Target, a thioesterase family protein: MTPLNLGKLLGLTAVIDTRVSEDLVDANGHMSLPHYLTAGVRALWARANPLGLSDARQQDMSLFVSEQHGRYLSEMLLDDRYTAHPAFLNRSRRALHAATYIVDRTHERLACRIESVSIFVSTQTRRSIDFPPALARELDAVIREDRGLIDDPTLCEGLWRAAPA

Starting nanobody, numbered sequentially along the chain: QVQLVESGGGLVQAGGSLRLSCAASGITSSFDEMGWYRQAPGKERELVAGIILFIDRTYYADSVKGRFTISRDNAKNTVYLQMNSLKPEDTAVYYCAALRYGPYPEAYWGQGTQVTVSS

The site spanned a helical stretch of the target, including Arg42, Trp45 and Arg57, and neighbouring strands bearing Val15, Ile16, Phe64 and Val65. The binder's CDR1 and CDR2 met the region around Arg42 and Asn49, while CDR3 reached across Trp45 to Phe64. Nothing was measured: all structures and effects on binding were computed. Each step was compared with the parent sequence, the best design up to that point.

Step 1 was p.Pro103Ser/p.Ala107Asp, in CDR3, and the variant was predicted to bind worse. Pro103 had rested on target Val65 and shared a backbone hydrogen bond with it, whereas Ala107 had no steady contact. The variant could not be placed reliably, and neither change could be blamed alone.

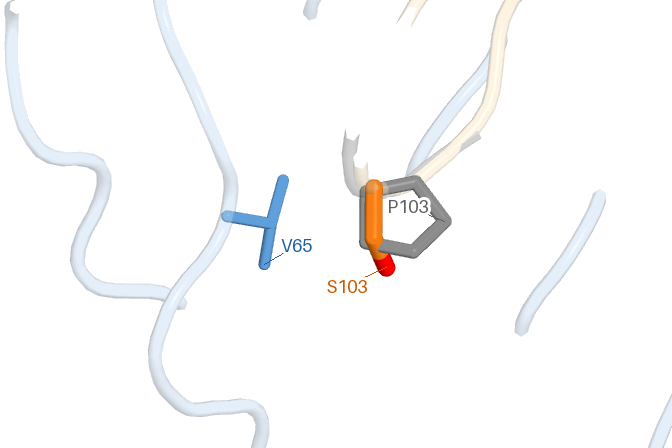
The p.Pro103Ser change beside target Val65, with the old side chain gray, the new one orange and target residues blue. These views use one predicted model apiece and draw its polar contacts as dashes; the discussion ignores those that don't recur across predictions.

In step 2, p.Tyr104Ile looked like a better binder in the model, and it was kept. Both side chains lay against target Phe64, so a compact aliphatic group apparently served there without the ring or hydroxyl. Elsewhere, binder Tyr37, Arg45 and Leu99 lost contacts, leaving the gain unexplained.

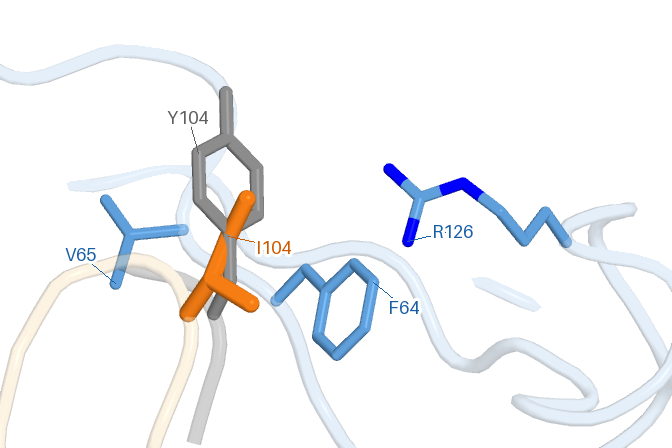
The p.Tyr104Ile change with target Phe64, Val65 and Arg126.

Step 3, p.Pro105Tyr, sent predicted binding sharply down. This CDR3 proline had sat against target Trp45, and with tyrosine no dependable pose emerged. The space was probably too tight for a large aromatic ring.

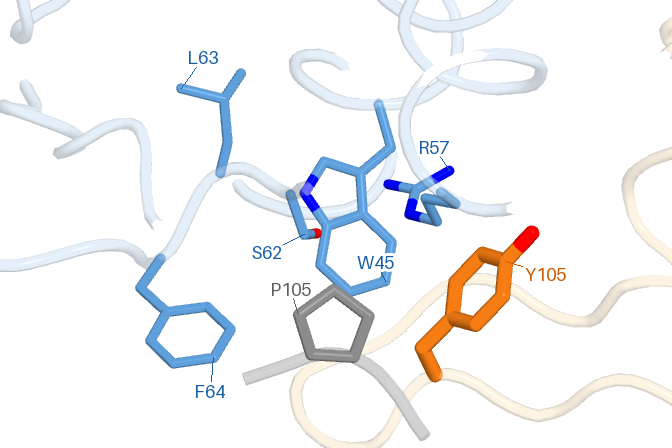
The p.Pro105Tyr change with target Trp45, Arg57 and Phe64.

For step 4, the model suggested that p.Glu33Gln left affinity far lower. Glu33, in CDR1, had hydrogen-bonded to target Asn49. Glutamine is similar in size and can also hydrogen-bond, yet the complex became uncertain, hinting that the carboxylate itself mattered.

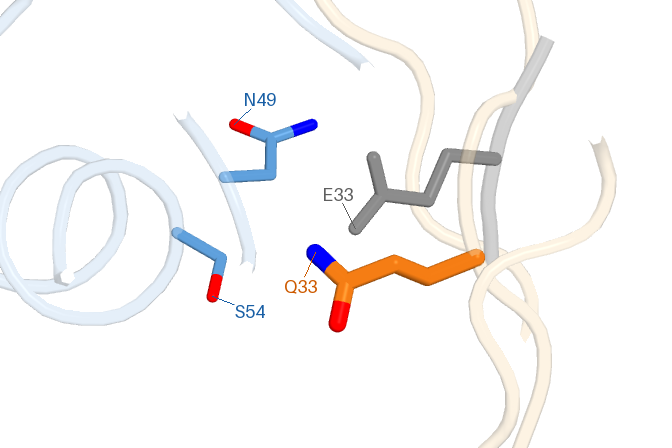
The p.Glu33Gln change with target Asn49 and Ser54.

Step 5 brought p.Pro105Ala/p.Ala107Asp, which was predicted to bind better and became the parent sequence. Ala105 preserved the contact with target Trp45, while Asp107 formed a salt bridge to target Arg57 that alanine could not make. Binder Arg45, Leu47 and Leu99 gained contacts with target Gln58, Ser54 and Arg57 respectively, although Ile104 left target Phe64. The charge pair was a plausible contributor, but the changes were not separated.

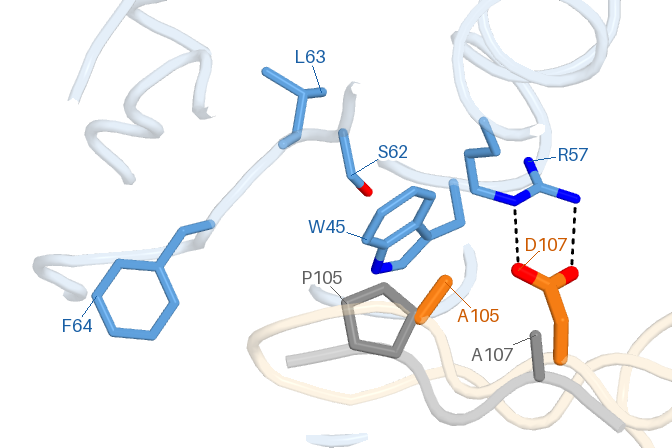
The p.Pro105Ala/p.Ala107Asp changes with target Trp45, Arg57 and Phe64.

In step 6, p.Ile52Gln/p.Gly102Arg looked like a much weaker binder, with no trustworthy pose computed. Ile52, in CDR2, had covered target Ala46, and the backbone of Gly102, in CDR3, had hydrogen-bonded to target Trp45. Either a polar group on that nonpolar spot or a long cation near target Arg42 could have been responsible.

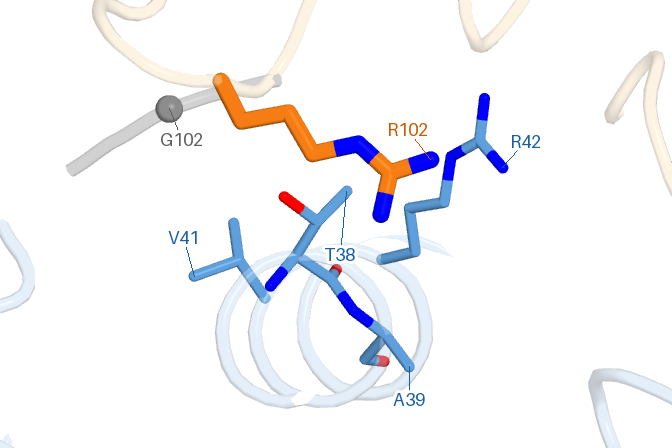
The p.Gly102Arg change, laid onto the earlier design's pose, with target Thr38, Ala39, Val41 and Arg42.

With p.Ile52Met/p.Phe54Asp in step 7, predicted binding fell steeply and the binder's position was unresolved. The original CDR2 residues had packed against target Ala46, Ile16 and Arg42. Aspartate might have paired with the arginine, but it could not replace a ring's nonpolar surface. Methionine's flexible, unbranched chain may also have fitted poorly.

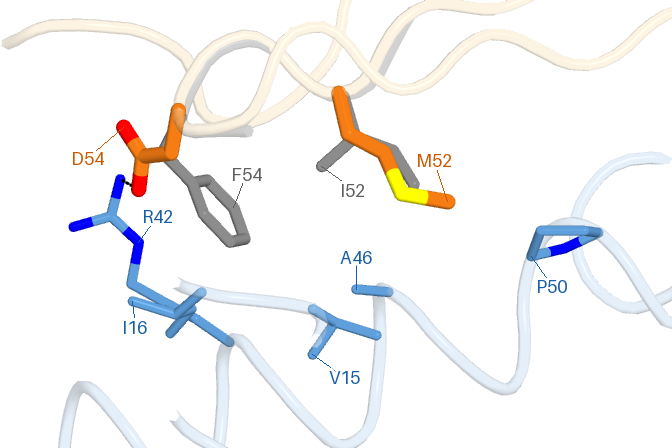
The p.Ile52Met/p.Phe54Asp changes with target Ile16, Arg42 and Ala46.

Step 8, p.Leu99Ile, raised modelled affinity and was carried forward. Leucine at this CDR3 position had leaned on target Arg57, which isoleucine only grazed. However, binder Ala105 and Asp107 now packed against that arginine, and Phe54 reached target Ala46. Moving the side-chain branch may have let neighbouring residues settle closer.

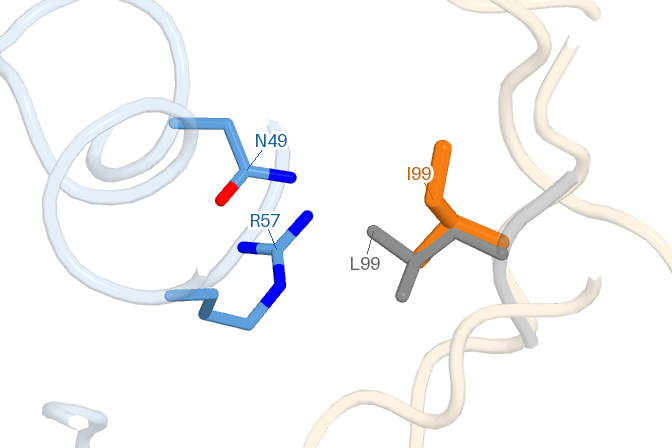
The p.Leu99Ile change with target Asn49 and Arg57.

Step 9 took p.Pro103Ser alone, and it was predicted to bind worse. Serine retained both the contact with target Phe64 and the backbone hydrogen bond to target Val65, so no lost contact explained the drop. A small polar side chain may simply have suited these nonpolar neighbours less well.

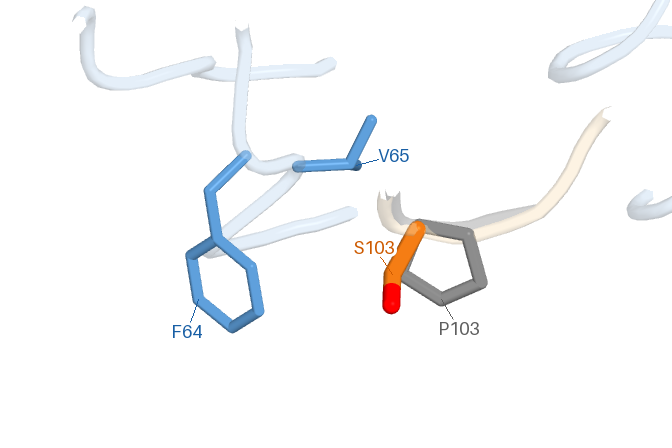
The p.Pro103Ser change with target Phe64 and Val65.

In step 10, p.Glu33Gly/p.Ala105Asp looked far poorer as a binder, and the model could not dock it convincingly. Glycine removed the group that had hydrogen-bonded to target Asn49, while aspartate put a charge where alanine had nestled against target Trp45 and Arg57. Step 4 made the loss of Glu33 a likely cause, leaving the effect of Asp105 unknown.

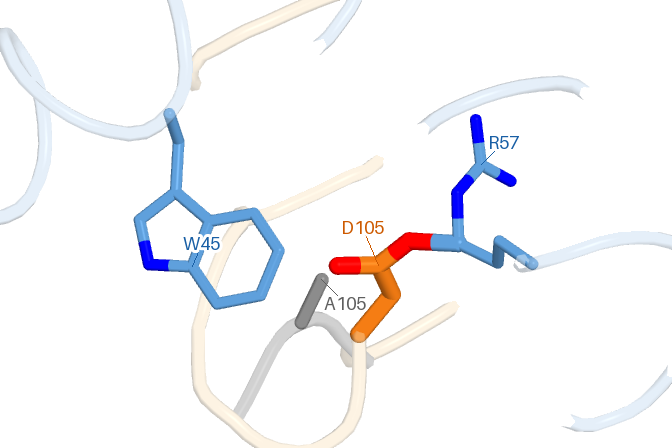
The p.Ala105Asp change with target Trp45 and Arg57.

Step 11, p.Arg57Leu/p.Tyr101Ile, lowered predicted binding greatly and left the pose in doubt. The binder's own Arg57, in CDR2, had hydrogen-bonded to the backbone of target Ala14, something a leucine side chain cannot do. Tyr101, in CDR3, had spread over target Arg42, Trp45 and Ala46, probably a broader surface than isoleucine could cover.

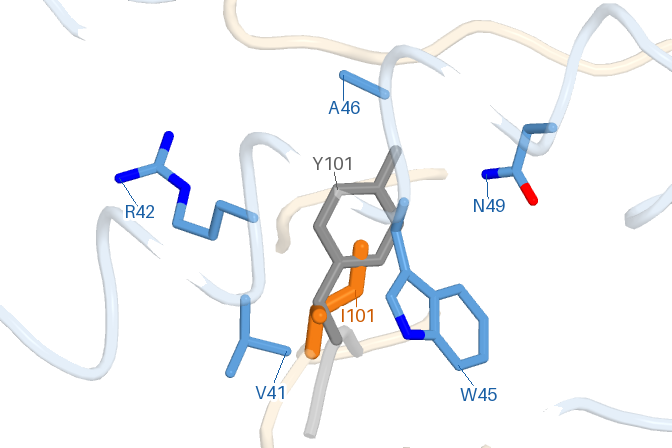
The p.Tyr101Ile change with target Arg42, Trp45 and Ala46.

For step 12, the model put affinity much lower with p.Tyr59Ile/p.Gly102Asp and found no convincing arrangement. Tyr59, in CDR2, had lain along target Asn49 and Pro50 and hydrogen-bonded to target Ser54, a combination unavailable to isoleucine. Any side chain at binder position 102 might also have crowded the backbone's approach to target Trp45, though this was never isolated.

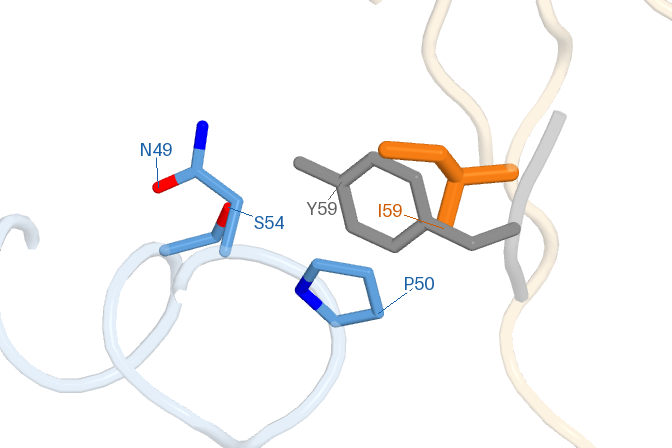
The p.Tyr59Ile change with target Asn49, Pro50 and Ser54.

Step 13 was p.Ile52Thr, predicted to bind far worse and again lacking a reliable pose. Threonine keeps isoleucine's branching but is shorter and polar, so it probably covered target Ala46 poorly. Together with the glutamine and methionine variants, this suggested a need for both nonpolar bulk and the right shape.

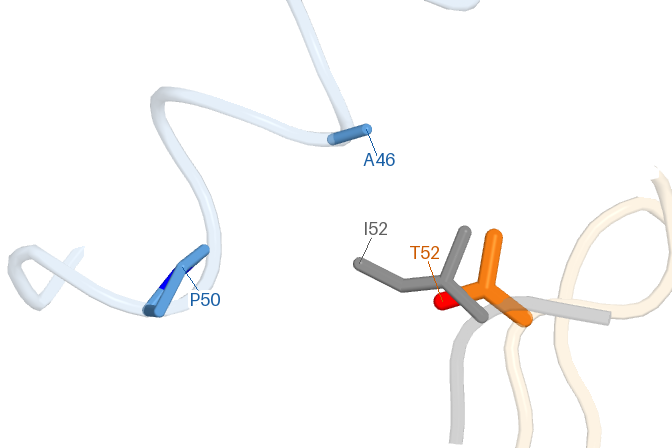
The p.Ile52Thr change with target Ala46 and Pro50.

In step 14, p.Tyr101Asn/p.Ile104Leu appeared a much worse binder in the model, with its placement uncertain. Asparagine removed the ring lying over target Arg42, Trp45 and Ala46, while leucine reshaped a side chain that by then touched target Ser62. Losing the ring seemed the larger disturbance, consistent with step 11, but both variants carried another change.

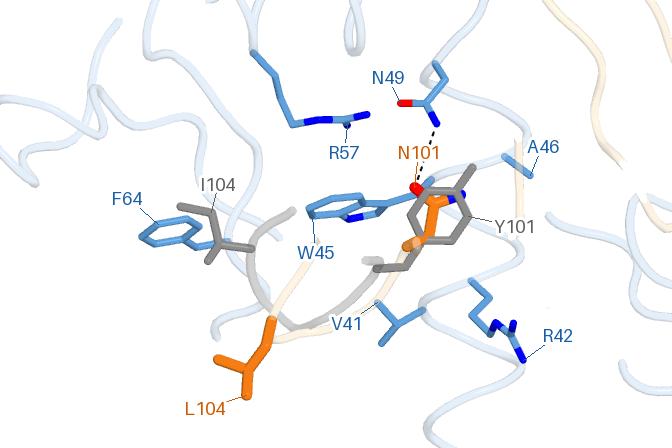
The p.Tyr101Asn/p.Ile104Leu changes with target Arg42, Trp45, Ala46 and Phe64.

With p.Phe31Ile/p.Pro103Leu in step 15, predicted binding went up, and both changes were kept. Binder position 31, in CDR1, had no steady target contact before or after. Leu103 held the backbone hydrogen bond to target Val65 and packed on that residue as well as on target Phe64. This made leucine the more visible candidate, although an indirect effect of Ile31 remained possible.

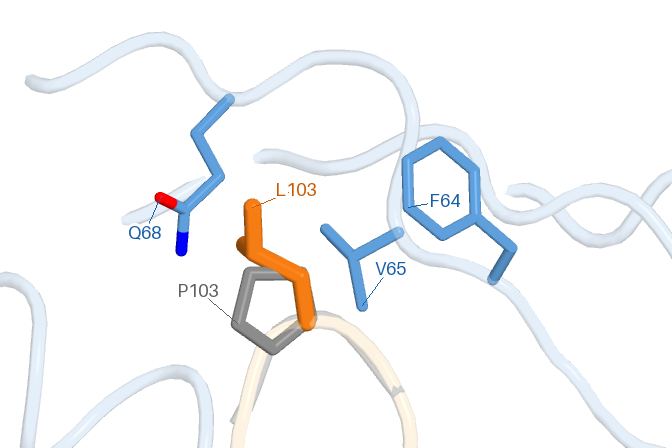
The p.Pro103Leu change with target Phe64, Val65 and Gln68.

Step 16, p.Leu103Lys, left modelled affinity about where it was, and leucine stayed. Lysine gave up the packing on target Val65 but kept the backbone bond and the contact with target Phe64. Its long hydrocarbon stem could plausibly cover the aromatic ring in a way serine could not, and the extra Val65 contact seemed dispensable.

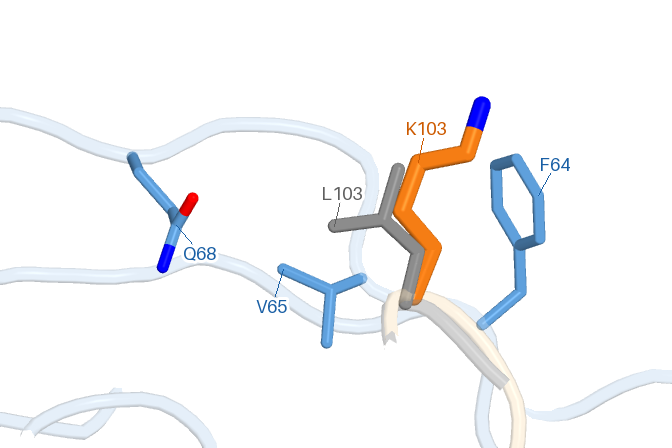
The p.Leu103Lys change with target Phe64, Val65 and Gln68.

Step 17 was p.Asp107Gln, which was predicted to bind worse. Glutamine still packed against target Arg57 and made hydrogen bonds to it and to target Gln58, but the salt bridge was gone. Neutral hydrogen bonds apparently did not make up for the charge pair.

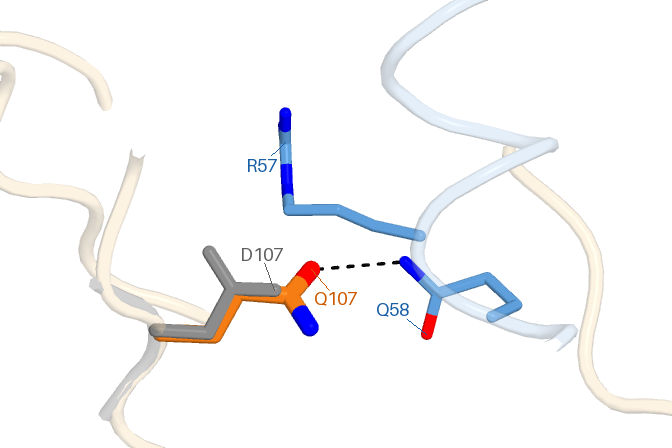
The p.Asp107Gln change with target Arg57 and Gln58.

The best design came from step 15 and carried p.Phe31Ile/p.Leu99Ile/p.Pro103Leu/p.Tyr104Ile/p.Pro105Ala/p.Ala107Asp. It was predicted to bind far better than the start, with a confidently modelled interface.

Final sequence: QVQLVESGGGLVQAGGSLRLSCAASGITSSIDEMGWYRQAPGKERELVAGIILFIDRTYYADSVKGRFTISRDNAKNTVYLQMNSLKPEDTAVYYCAAIRYGLIAEDYWGQGTQVTVSS

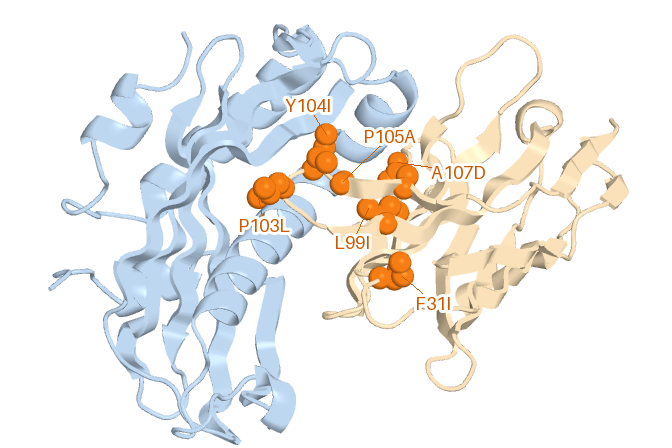
The whole final complex, with the target pale blue, the binder pale orange and side chains that differ from the start as orange spheres.

Overall, the predictions favored nonpolar cover over the target's Trp45 and Ala46, with acidic residues nearby: binder Glu33 at target Asn49, Asp107 at target Arg57, and the untested Asp32 at target Arg42. Binder Ile52 suited target Ala46. The aromatic Phe54, Tyr59 and Tyr101, along with Gly102 and the binder's Arg57, also looked worth keeping, though they were only replaced in paired changes.

In CDR3, the predictions favored isoleucine at 99 and 104, a small side chain at 105, and leucine or lysine at 103, covering target Phe64 while the backbone bonded to target Val65. The changes they argued against most directly were neutralizing binder Glu33 or Asp107, putting a small polar residue at 52 or 103, and placing a bulky ring at 105.